The starting design is an antibody Fv that sits against strands and loops of an SH3 domain-containing protein from Vagococcus lutrae. All structures and binding outcomes here are computed predictions, not measurements.

Target: MPSKPETSKPQPAPSGWYAEKARFKSNQGNEPIMILDRVPNGKIIGKIYPGDKVKYDAVKHEDGYVWIRQTRSKGYGDIAIGKDNGVKRTESWGPCY

Starting design: VH: QVQLQQSGAELMNPGASVKISCKSTGYTSVDNAIEWVKQRPGHGLEWMGEIDISDGDTNHNEKFKGKAIFTADASSNTAYMELSSLTSEDSAVYYCARPGHEYGVLVRYWGQGTLVTVSA VL: DVLMTQTPLSLPVSLGDQASISCRSSQTLLDSNGISFLEWYLQKPGQSPKLLIYKVSNRASGVPDRVSGSGSGTDFTLKISRVEAEDLGVYYCFQDDLESLTFGGGTKLEIK

Computed backbone of the complex, before any changes:
């Protein structure tokens, strides 16, 4: 699925942010994915659409989702890229590469 | 309104180097990539590589490693491509392009092109 | 790398004709969620390429209904139902499979 080495085998998902530098390309149907300024309790600051690519430098498992973090000149952009069950990813909304 | 403005045409001697600029205005996407595309007469379009304008990270089509060097100035929103050791094979129009959110398209917005002519 | 082969290389038409352009990839363009990032561009003389079709069959904003895309897997087609002067130029297909980014060789639509 992702081209990057899998970091969650056979361990539970980390509770905080962990480093992973890669790109995500959305292929989730026709639906946009919201960009939040933080997770949890963030506000929507933008969207990505199917086919959009985002470079990221961290990953977090929170509230049943897998989140990637794009570091910005001021703050962050956090984007859900799939679902998880607290241990591993259960649904993917696009490849990481 | 997104606009990519490229530097003007260049007439170069074989063996020289040339540096082409691409300045973005009106671009609001989260994607900081600038794509570079080569078009030789009669040979169509060829993707050369890309640069992240915010941090200078690059990705090359393997064919163009050693020929093209990508750099950027984030403060002026300008990307540069330098071509070295010019030969007649480098005579082409070179485009910069940027992704568009609305369609998920890598080369949605295009500069006007920069003609490089390498004399015989 | 994924090779993109367009046919024909040149397509002479009269205004009002139907035009059909083929693009074939060297391997399937279906990704893990059944999406193909296959696009069509038109380059008019002296201009930069302009997007016509994305994800095989979706028209970009401002592209008239007479322009349509179809296909799947490795075989893709662009059709123009009634060619007008503004349709003349070179058509390119393009694919993004994450590992390679490739244009087809182009098809020149011209009056004859």
């Amino acid at each position: 699925m992702p081209s990057k080495p899998e970091t969650s085998k056979p361990q539970p998902a980390p509770s905080g942010w962990y480093a992973e530098k890669a790109r995500f390309k959305s292929n989730q149907g026709n639906e946009p994915i919201m960009i939040l300024d933080r997770v949890p309790n963030g506000k929507i600051i933008g969207k990505i659409y199917p086919g959009d690519k985002v470079k990221y430098d961290a990953v977090k498992h929170e509230d049943g989702y897998v989140w990637i973090r794009q570091t910005r000149s001021k703050g962050y952009g956090d984007i859900a890229i799939g679902k998880d069950n607290g241990v591993k990813r259960t649904e993917s909304w696009g490849p990481c590469y | 309104q997104v606009q990519l403005q490229q530097s003007g045409a260049e007439l170069m001697n074989p063996g020289a180097s040339v540096k082409i600029s691409c300045k973005s205005t009106g671009y609001t996407s989260v994607d900081n990539a600038i794509e570079w595309v080569k078009q030789r007469p009669g040979h169509g379009l060829e993707w050369m590589g890309e640069i992240d304008i915010s941090d200078g990270d690059t990705n090359h089509n393997e064919k163009f490693k050693g020929k093209a060097i990508f750099t950027a100035d984030a403060s002026s929103n300008t990307a540069y491509m330098e071509l070295s050791s010019l030969t007649s094979e480098d005579s082409a129009v070179y485009y910069c392009a940027r992704p568009g959110h609305e369609y998920g398209v890598l080369v949605r917005y295009w500069g006007q092109g920069t003609l490089v002519t390498v004399s015989a | 790398d994924v090779l993109m082969t367009q046919t024909p290389l040149s397509l002479p038409v009269s205004l009002g004709d139907q035009a059909s352009i083929s693009c074939r990839s060297s391997q399937t363009l279906l990704d893990s969620n059944g999406i193909s990032f296959l696009e069509w561009y038109l380059q008019k003389p002296g201009q930069s390429p302009k997007l016509l079709i994305y994800k095989v069959s979706n028209r970009a904003s401002g592209v008239p209904d007479r322009v349509s895309g179809s296909g799947s897997g490795t075989d893709f087609t662009l059709k123009i139902s009634r060619v007008e002067a503004e349709d003349l130029g070179v058509y390119y297909c393009f694919q993004d499979d994450l590992e390679s980014l490739t244009f087809g060789g182009g098809t020149k639509l011209e009056i004859k």

Numbering is sequential along each chain; H: and L: mark the binder's heavy and light chains, and unprefixed residues are the target's. H:Asp52, H:Asp55 and H:Asp57 form salt bridges with Lys55, and L:Asp96 with Lys25 and Lys53. CDR-L1 gathers around Asn27, while H:His101 rests on Tyr49 and hydrogen-bonds to Asp52.

The first mutant combines H:L106P, L:S32N and L:L98T. Originally, H:Leu106 grazes Lys53, L:Ser32 grazes Asn27, and L:Leu98 lies against Lys25, Pro95 and Tyr97. The modelled interface is essentially unchanged, and the starting design remains the baseline. L:Asn32 hydrogen-bonds to Asn27, H:Val30 reaches Ile48 and L:Glu99 reaches Tyr97, perhaps offsetting the lack of steady contact from H:Pro106 and L:Thr98.

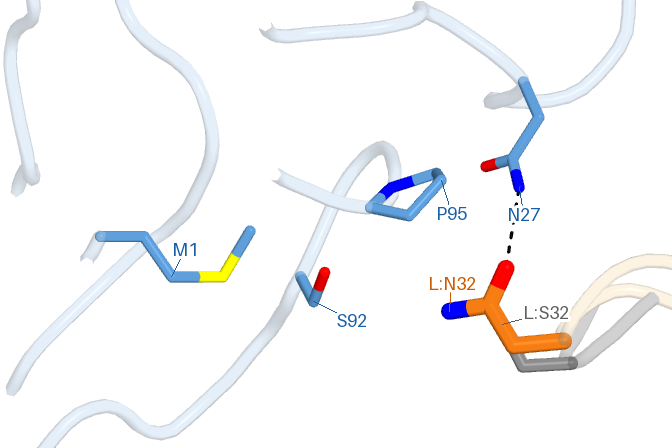
L:S32N near Asn27, Ser92 and Pro95, with the old side chain gray, the new one orange and target residues blue. The close-ups each come from a single predicted structure, whose polar contacts are dashed; the description keeps to bonds found in a majority of the models.

H:E50R and L:S32R replace a glutamate with no stable target contact and the serine beside Asn27. The modelled interface deteriorates. No reliable pose emerges, though the added positive charge may suit this lysine-rich site poorly.

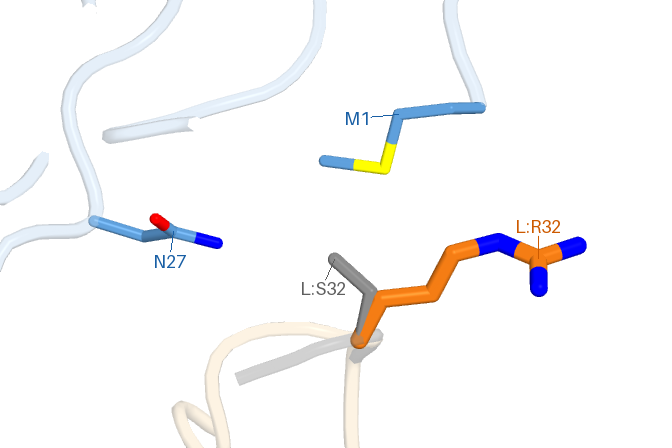
L:S32R laid onto the baseline pose, with Met1 and Asn27.

The next mutant carries H:V30I, H:D52N and L:F37Y. In the baseline, H:Val30 touches Ile35 and bonds through its backbone to Gln70, H:Asp52 pairs with Lys55, and L:Phe37 lies against Lys25, Asn27, Pro50 and Gly51. Here the modelled interface deteriorates. The pose is uncertain; a lost salt bridge or a crowded tyrosine hydroxyl could contribute.

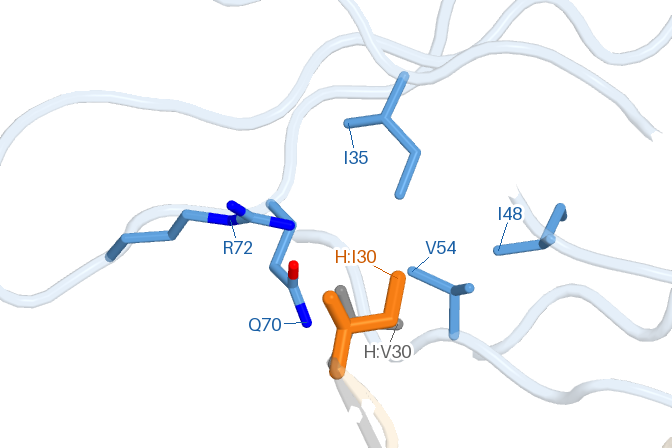
H:V30I laid onto the baseline pose, with Ile35, Ile48, Val54 and Gln70.

H:D52N recurs with H:L106V and L:D31I, altering the salt bridge to Lys55, a glancing contact with Lys53 and a hydrogen bond to Asn27, respectively. The modelled interface deteriorates, leaving no dependable pose. Removing two carboxylates that have target partners is a plausible cause.

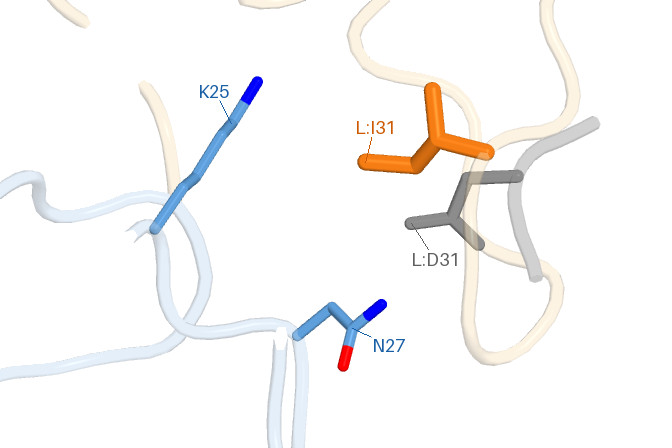
L:D31I laid onto the baseline pose, with Lys25 and Asn27.

H:P99E and H:Y103H both fall in CDR-H3, where the proline has no lasting target contact and the tyrosine only brushes Pro50. The modelled interface improves, and both changes enter the baseline. L:Glu99 gains packing against Tyr97, but H:His103 has no steady partner and H:Glu99 sits near the like-charged Asp52. These contacts do not readily explain the gain.

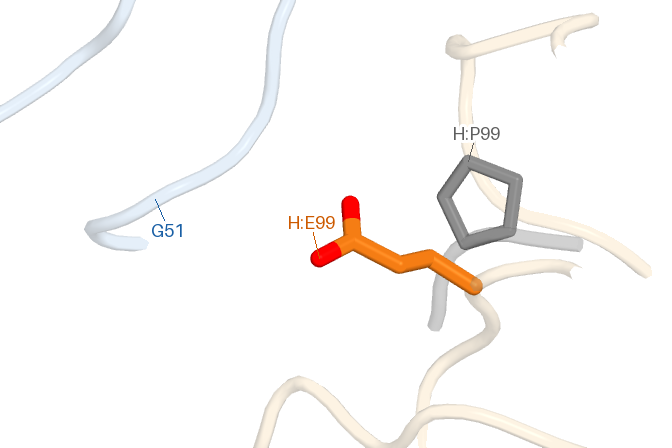
H:P99E, shown with Gly51.

H:S29R and H:G104F enlarge a serine with no stable contact and a glycine that skims Tyr49. The modelled interface deteriorates sharply. The binder cannot be placed with confidence; the phenyl ring may be too large beside Tyr49, although the arginine could also be responsible.

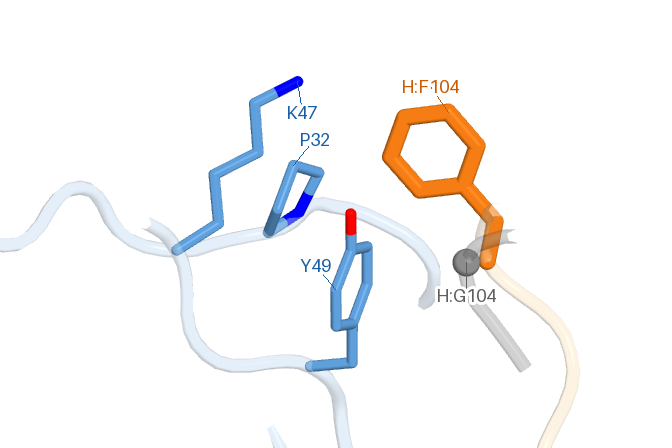
H:G104F laid onto the baseline pose, with Pro32, Lys47 and Tyr49.

H:H101R and L:S32L replace the histidine resting on Tyr49 and a serine that, in this baseline, hydrogen-bonds to Asn27. A large deterioration of the modelled interface follows, with no trustworthy pose. Leucine's side chain cannot make that bond, and arginine may fit against Tyr49 less well than a compact ring.

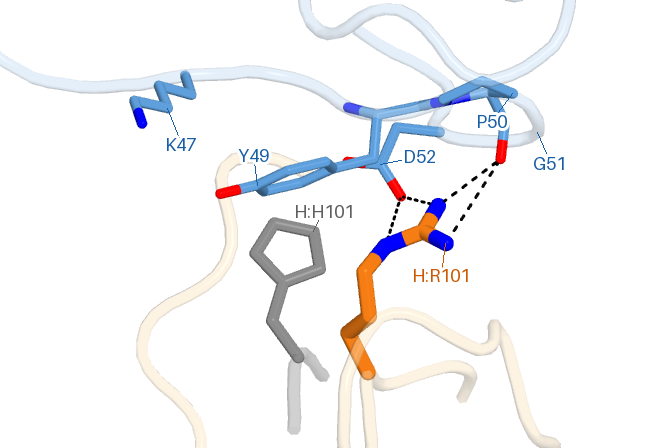
H:H101R, shown with Lys47, Tyr49 and Asp52.

Another mutant pairs H:H101S, at the same Tyr49 contact, with L:I35P, where isoleucine lies against Asn27 and Gly29. The modelled interface deteriorates. H:Ser101 still meets Tyr49, but L:Pro35 scarcely reaches Asn27, and both L:Asp31 and L:Ser32 lose their hydrogen bonds to it. This suggests that proline disturbs CDR-L1.

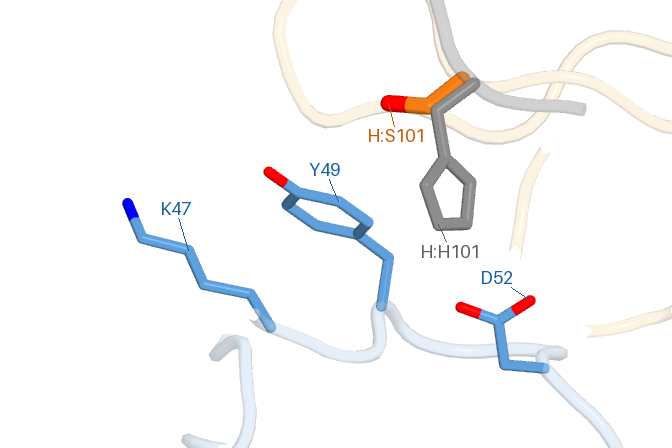
H:H101S, shown with Lys47, Tyr49 and Asp52.

H:L106F comes with L:N33S. The leucine has no steady contact in this baseline, whereas L:Asn33 nestles against Asn27 and hydrogen-bonds to its side chain and backbone. With this pair, the modelled interface deteriorates markedly and the pose is unresolved. Serine may be too short to keep those bonds, or phenylalanine may crowd CDR-H3.

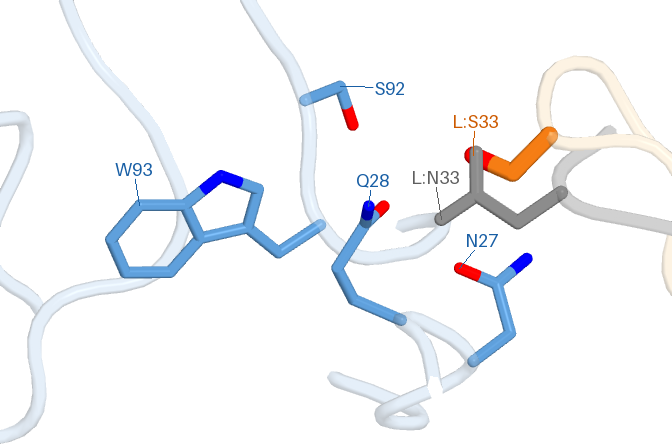
L:N33S, shown with Asn27, Gln28, Ser92 and Trp93.

L:S32L returns alongside L:E99M, replacing the serine bonded to Asn27 and the glutamate lying against Tyr97. The modelled interface deteriorates severely, and no new contacts can be assigned. Both mutants containing L:Leu32 fare badly, consistent with a preference for a small polar residue, though neither isolates it.

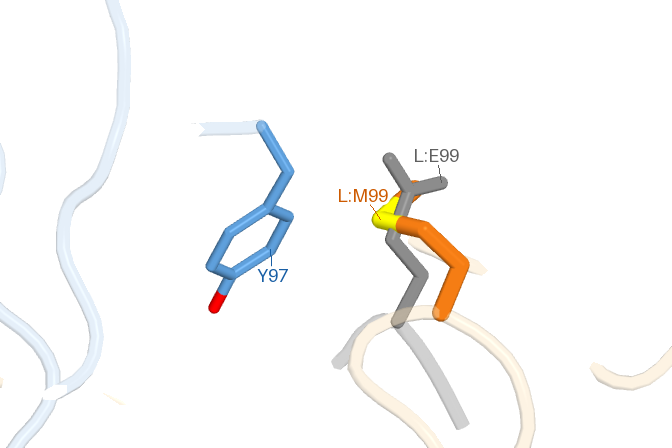
L:E99M, shown with Tyr97.

H:D31Y and L:N33Y put tyrosines in place of an aspartate that brushes Lys53 and the asparagine bonded to Asn27. The modelled interface deteriorates greatly. No pose is reliable, but a bulky ring seems unlikely to reproduce the asparagine's close polar fit.

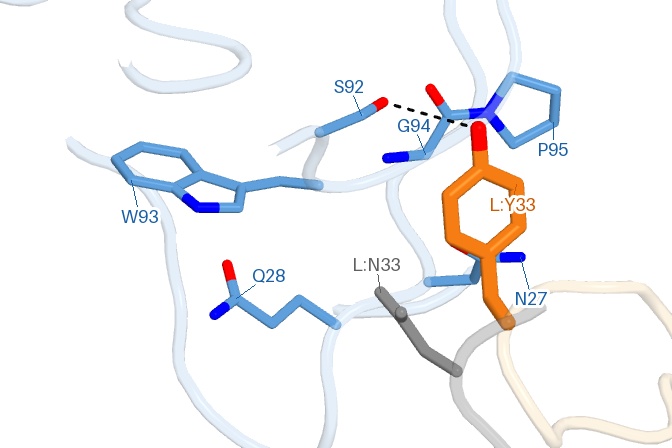
L:N33Y, shown with Asn27, Gln28, Ser92 and Trp93.

L:N33D and L:D97N exchange amide and acid at the Asn27 contact and at a residue that grazes Lys25 and Lys53. The result is a steep deterioration of the modelled interface, without a settled pose. Aspartate matches asparagine in size but lacks its side-chain hydrogen-bond donor, so the amide itself may matter, as the serine and tyrosine mutants also suggest.

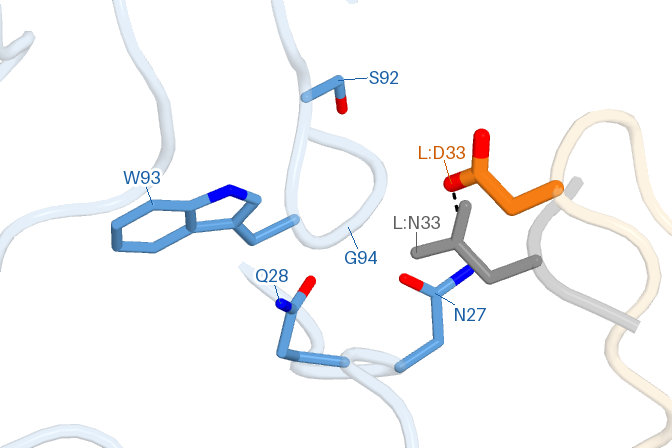
L:N33D, shown with Asn27, Gln28, Ser92 and Trp93.

H:V30I is now combined with L:K55R. In the current baseline, the valine touches Ile48 and Val54, and the lysine hydrogen-bonds to Asn30. The modelled interface improves, and both changes are carried forward. Each keeps those contacts, while H:Ile30 adds Ile35 and L:Arg55 adds Pro50. Slightly larger side chains of similar chemistry probably fill spare room, which suggests that the earlier H:V30I mutant suffered from its other changes.

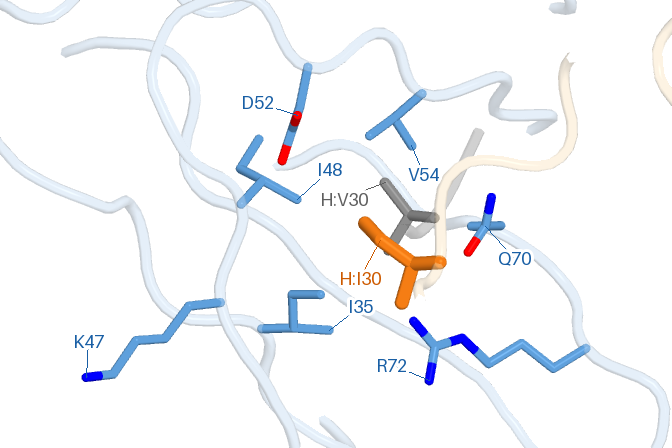
H:V30I, shown with Ile35, Ile48 and Val54.

L:F37T and L:E99V replace the ring spanning Lys25, Asn27, Pro50 and Gly51 and a glutamate that touches Tyr97 and now pairs with Arg23. The modelled interface deteriorates strongly. Placement is uncertain, but threonine probably cannot cover the same surface, and valine cannot form a salt bridge.

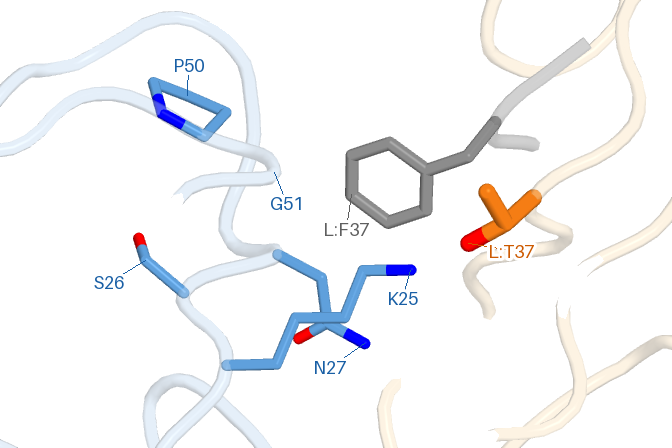
L:F37T, shown with Lys25, Asn27, Pro50 and Gly51.

H:G104A, L:I35V and L:L98P come together. Beforehand, the glycine skims Tyr49, the isoleucine meets Asn27 and Gly29, and the leucine lies against Lys25 and Tyr97 with a backbone hydrogen bond to Lys53. The modelled interface improves, making this mutant the baseline. H:Ala104 packs against Tyr49, L:Val35 keeps Asn27, and L:Pro98 keeps its packing without the hydrogen bond. H:Leu106 settles onto Gly51 and Asp52, and H:Glu99 is no longer close to Asp52, though L:Asn33 loses its bond to the Asn27 backbone. Closer CDR-H3 packing and less repulsion may explain the gain, which cannot be assigned to one change.

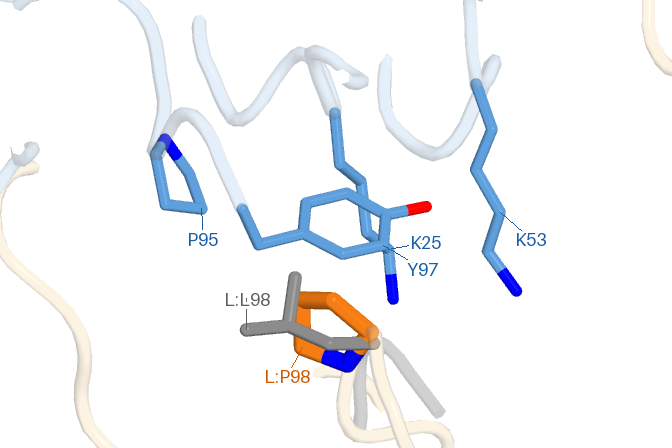
L:L98P, shown with Lys25, Lys53, Pro95 and Tyr97.

L:D31H and L:R55L replace an aspartate that touches and bonds to Asn27 and the arginine that bonds to Asn30 and rests on Pro50. The modelled interface deteriorates sharply. L:His31 and L:Phe37 now touch Pro95, and L:Leu55 meets Asn27. L:Ser32 loses its bond to Asn27, and H:Leu106 leaves Gly51 and Asp52. The binder appears to shift once these polar anchors are gone.

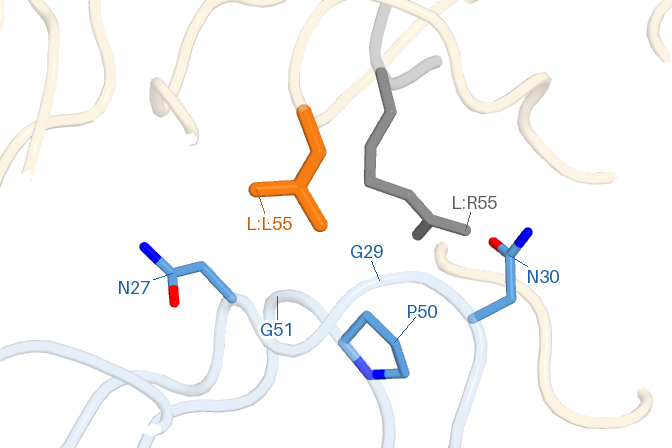
L:R55L, shown with Asn27, Asn30 and Pro50.

The best design carries H:V30I, H:P99E, H:Y103H, H:G104A, L:I35V, L:K55R and L:L98P. Its modelled interface improves greatly on the starting one and is predicted with moderate confidence.

Final design: VH: QVQLQQSGAELMNPGASVKISCKSTGYTSIDNAIEWVKQRPGHGLEWMGEIDISDGDTNHNEKFKGKAIFTADASSNTAYMELSSLTSEDSAVYYCAREGHEHAVLVRYWGQGTLVTVSA VL: DVLMTQTPLSLPVSLGDQASISCRSSQTLLDSNGVSFLEWYLQKPGQSPKLLIYRVSNRASGVPDRVSGSGSGTDFTLKISRVEAEDLGVYYCFQDDPESLTFGGGTKLEIK

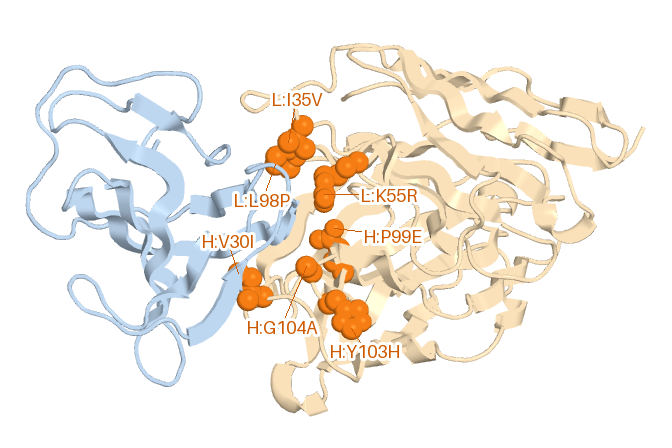
The final complex, with the target pale blue, the binder pale orange and side chains that differ from the start as orange spheres.

Against this target, the predictions favor acidic residues facing the basic strands: H:Asp52, H:Asp55 and H:Asp57 at Lys55, with H:Asp57 also reaching Arg23, and L:Asp96 at Lys25 and Lys53. Around Asn27 they favor the compact hydrogen-bonding side chains of L:Asp31, L:Ser32 and L:Asn33, flanked by the L:Phe37 ring and by L:Arg55 at Asn30 and Pro50. The preferred packing comes from H:Ile30 on Ile48 and Val54, H:His101 and a small H:Ala104 on Tyr49, H:Leu106 on Gly51 and Asp52, and L:Pro98 and L:Glu99 on Tyr97. Because every mutant combines changes, these single-position preferences remain inferences. On the whole, the predictions favor modest adjustments in size and disfavor removing paired carboxylates, replacing L:Asn33 or L:Phe37, putting bulky residues or proline into CDR-L1, and crowding Tyr49.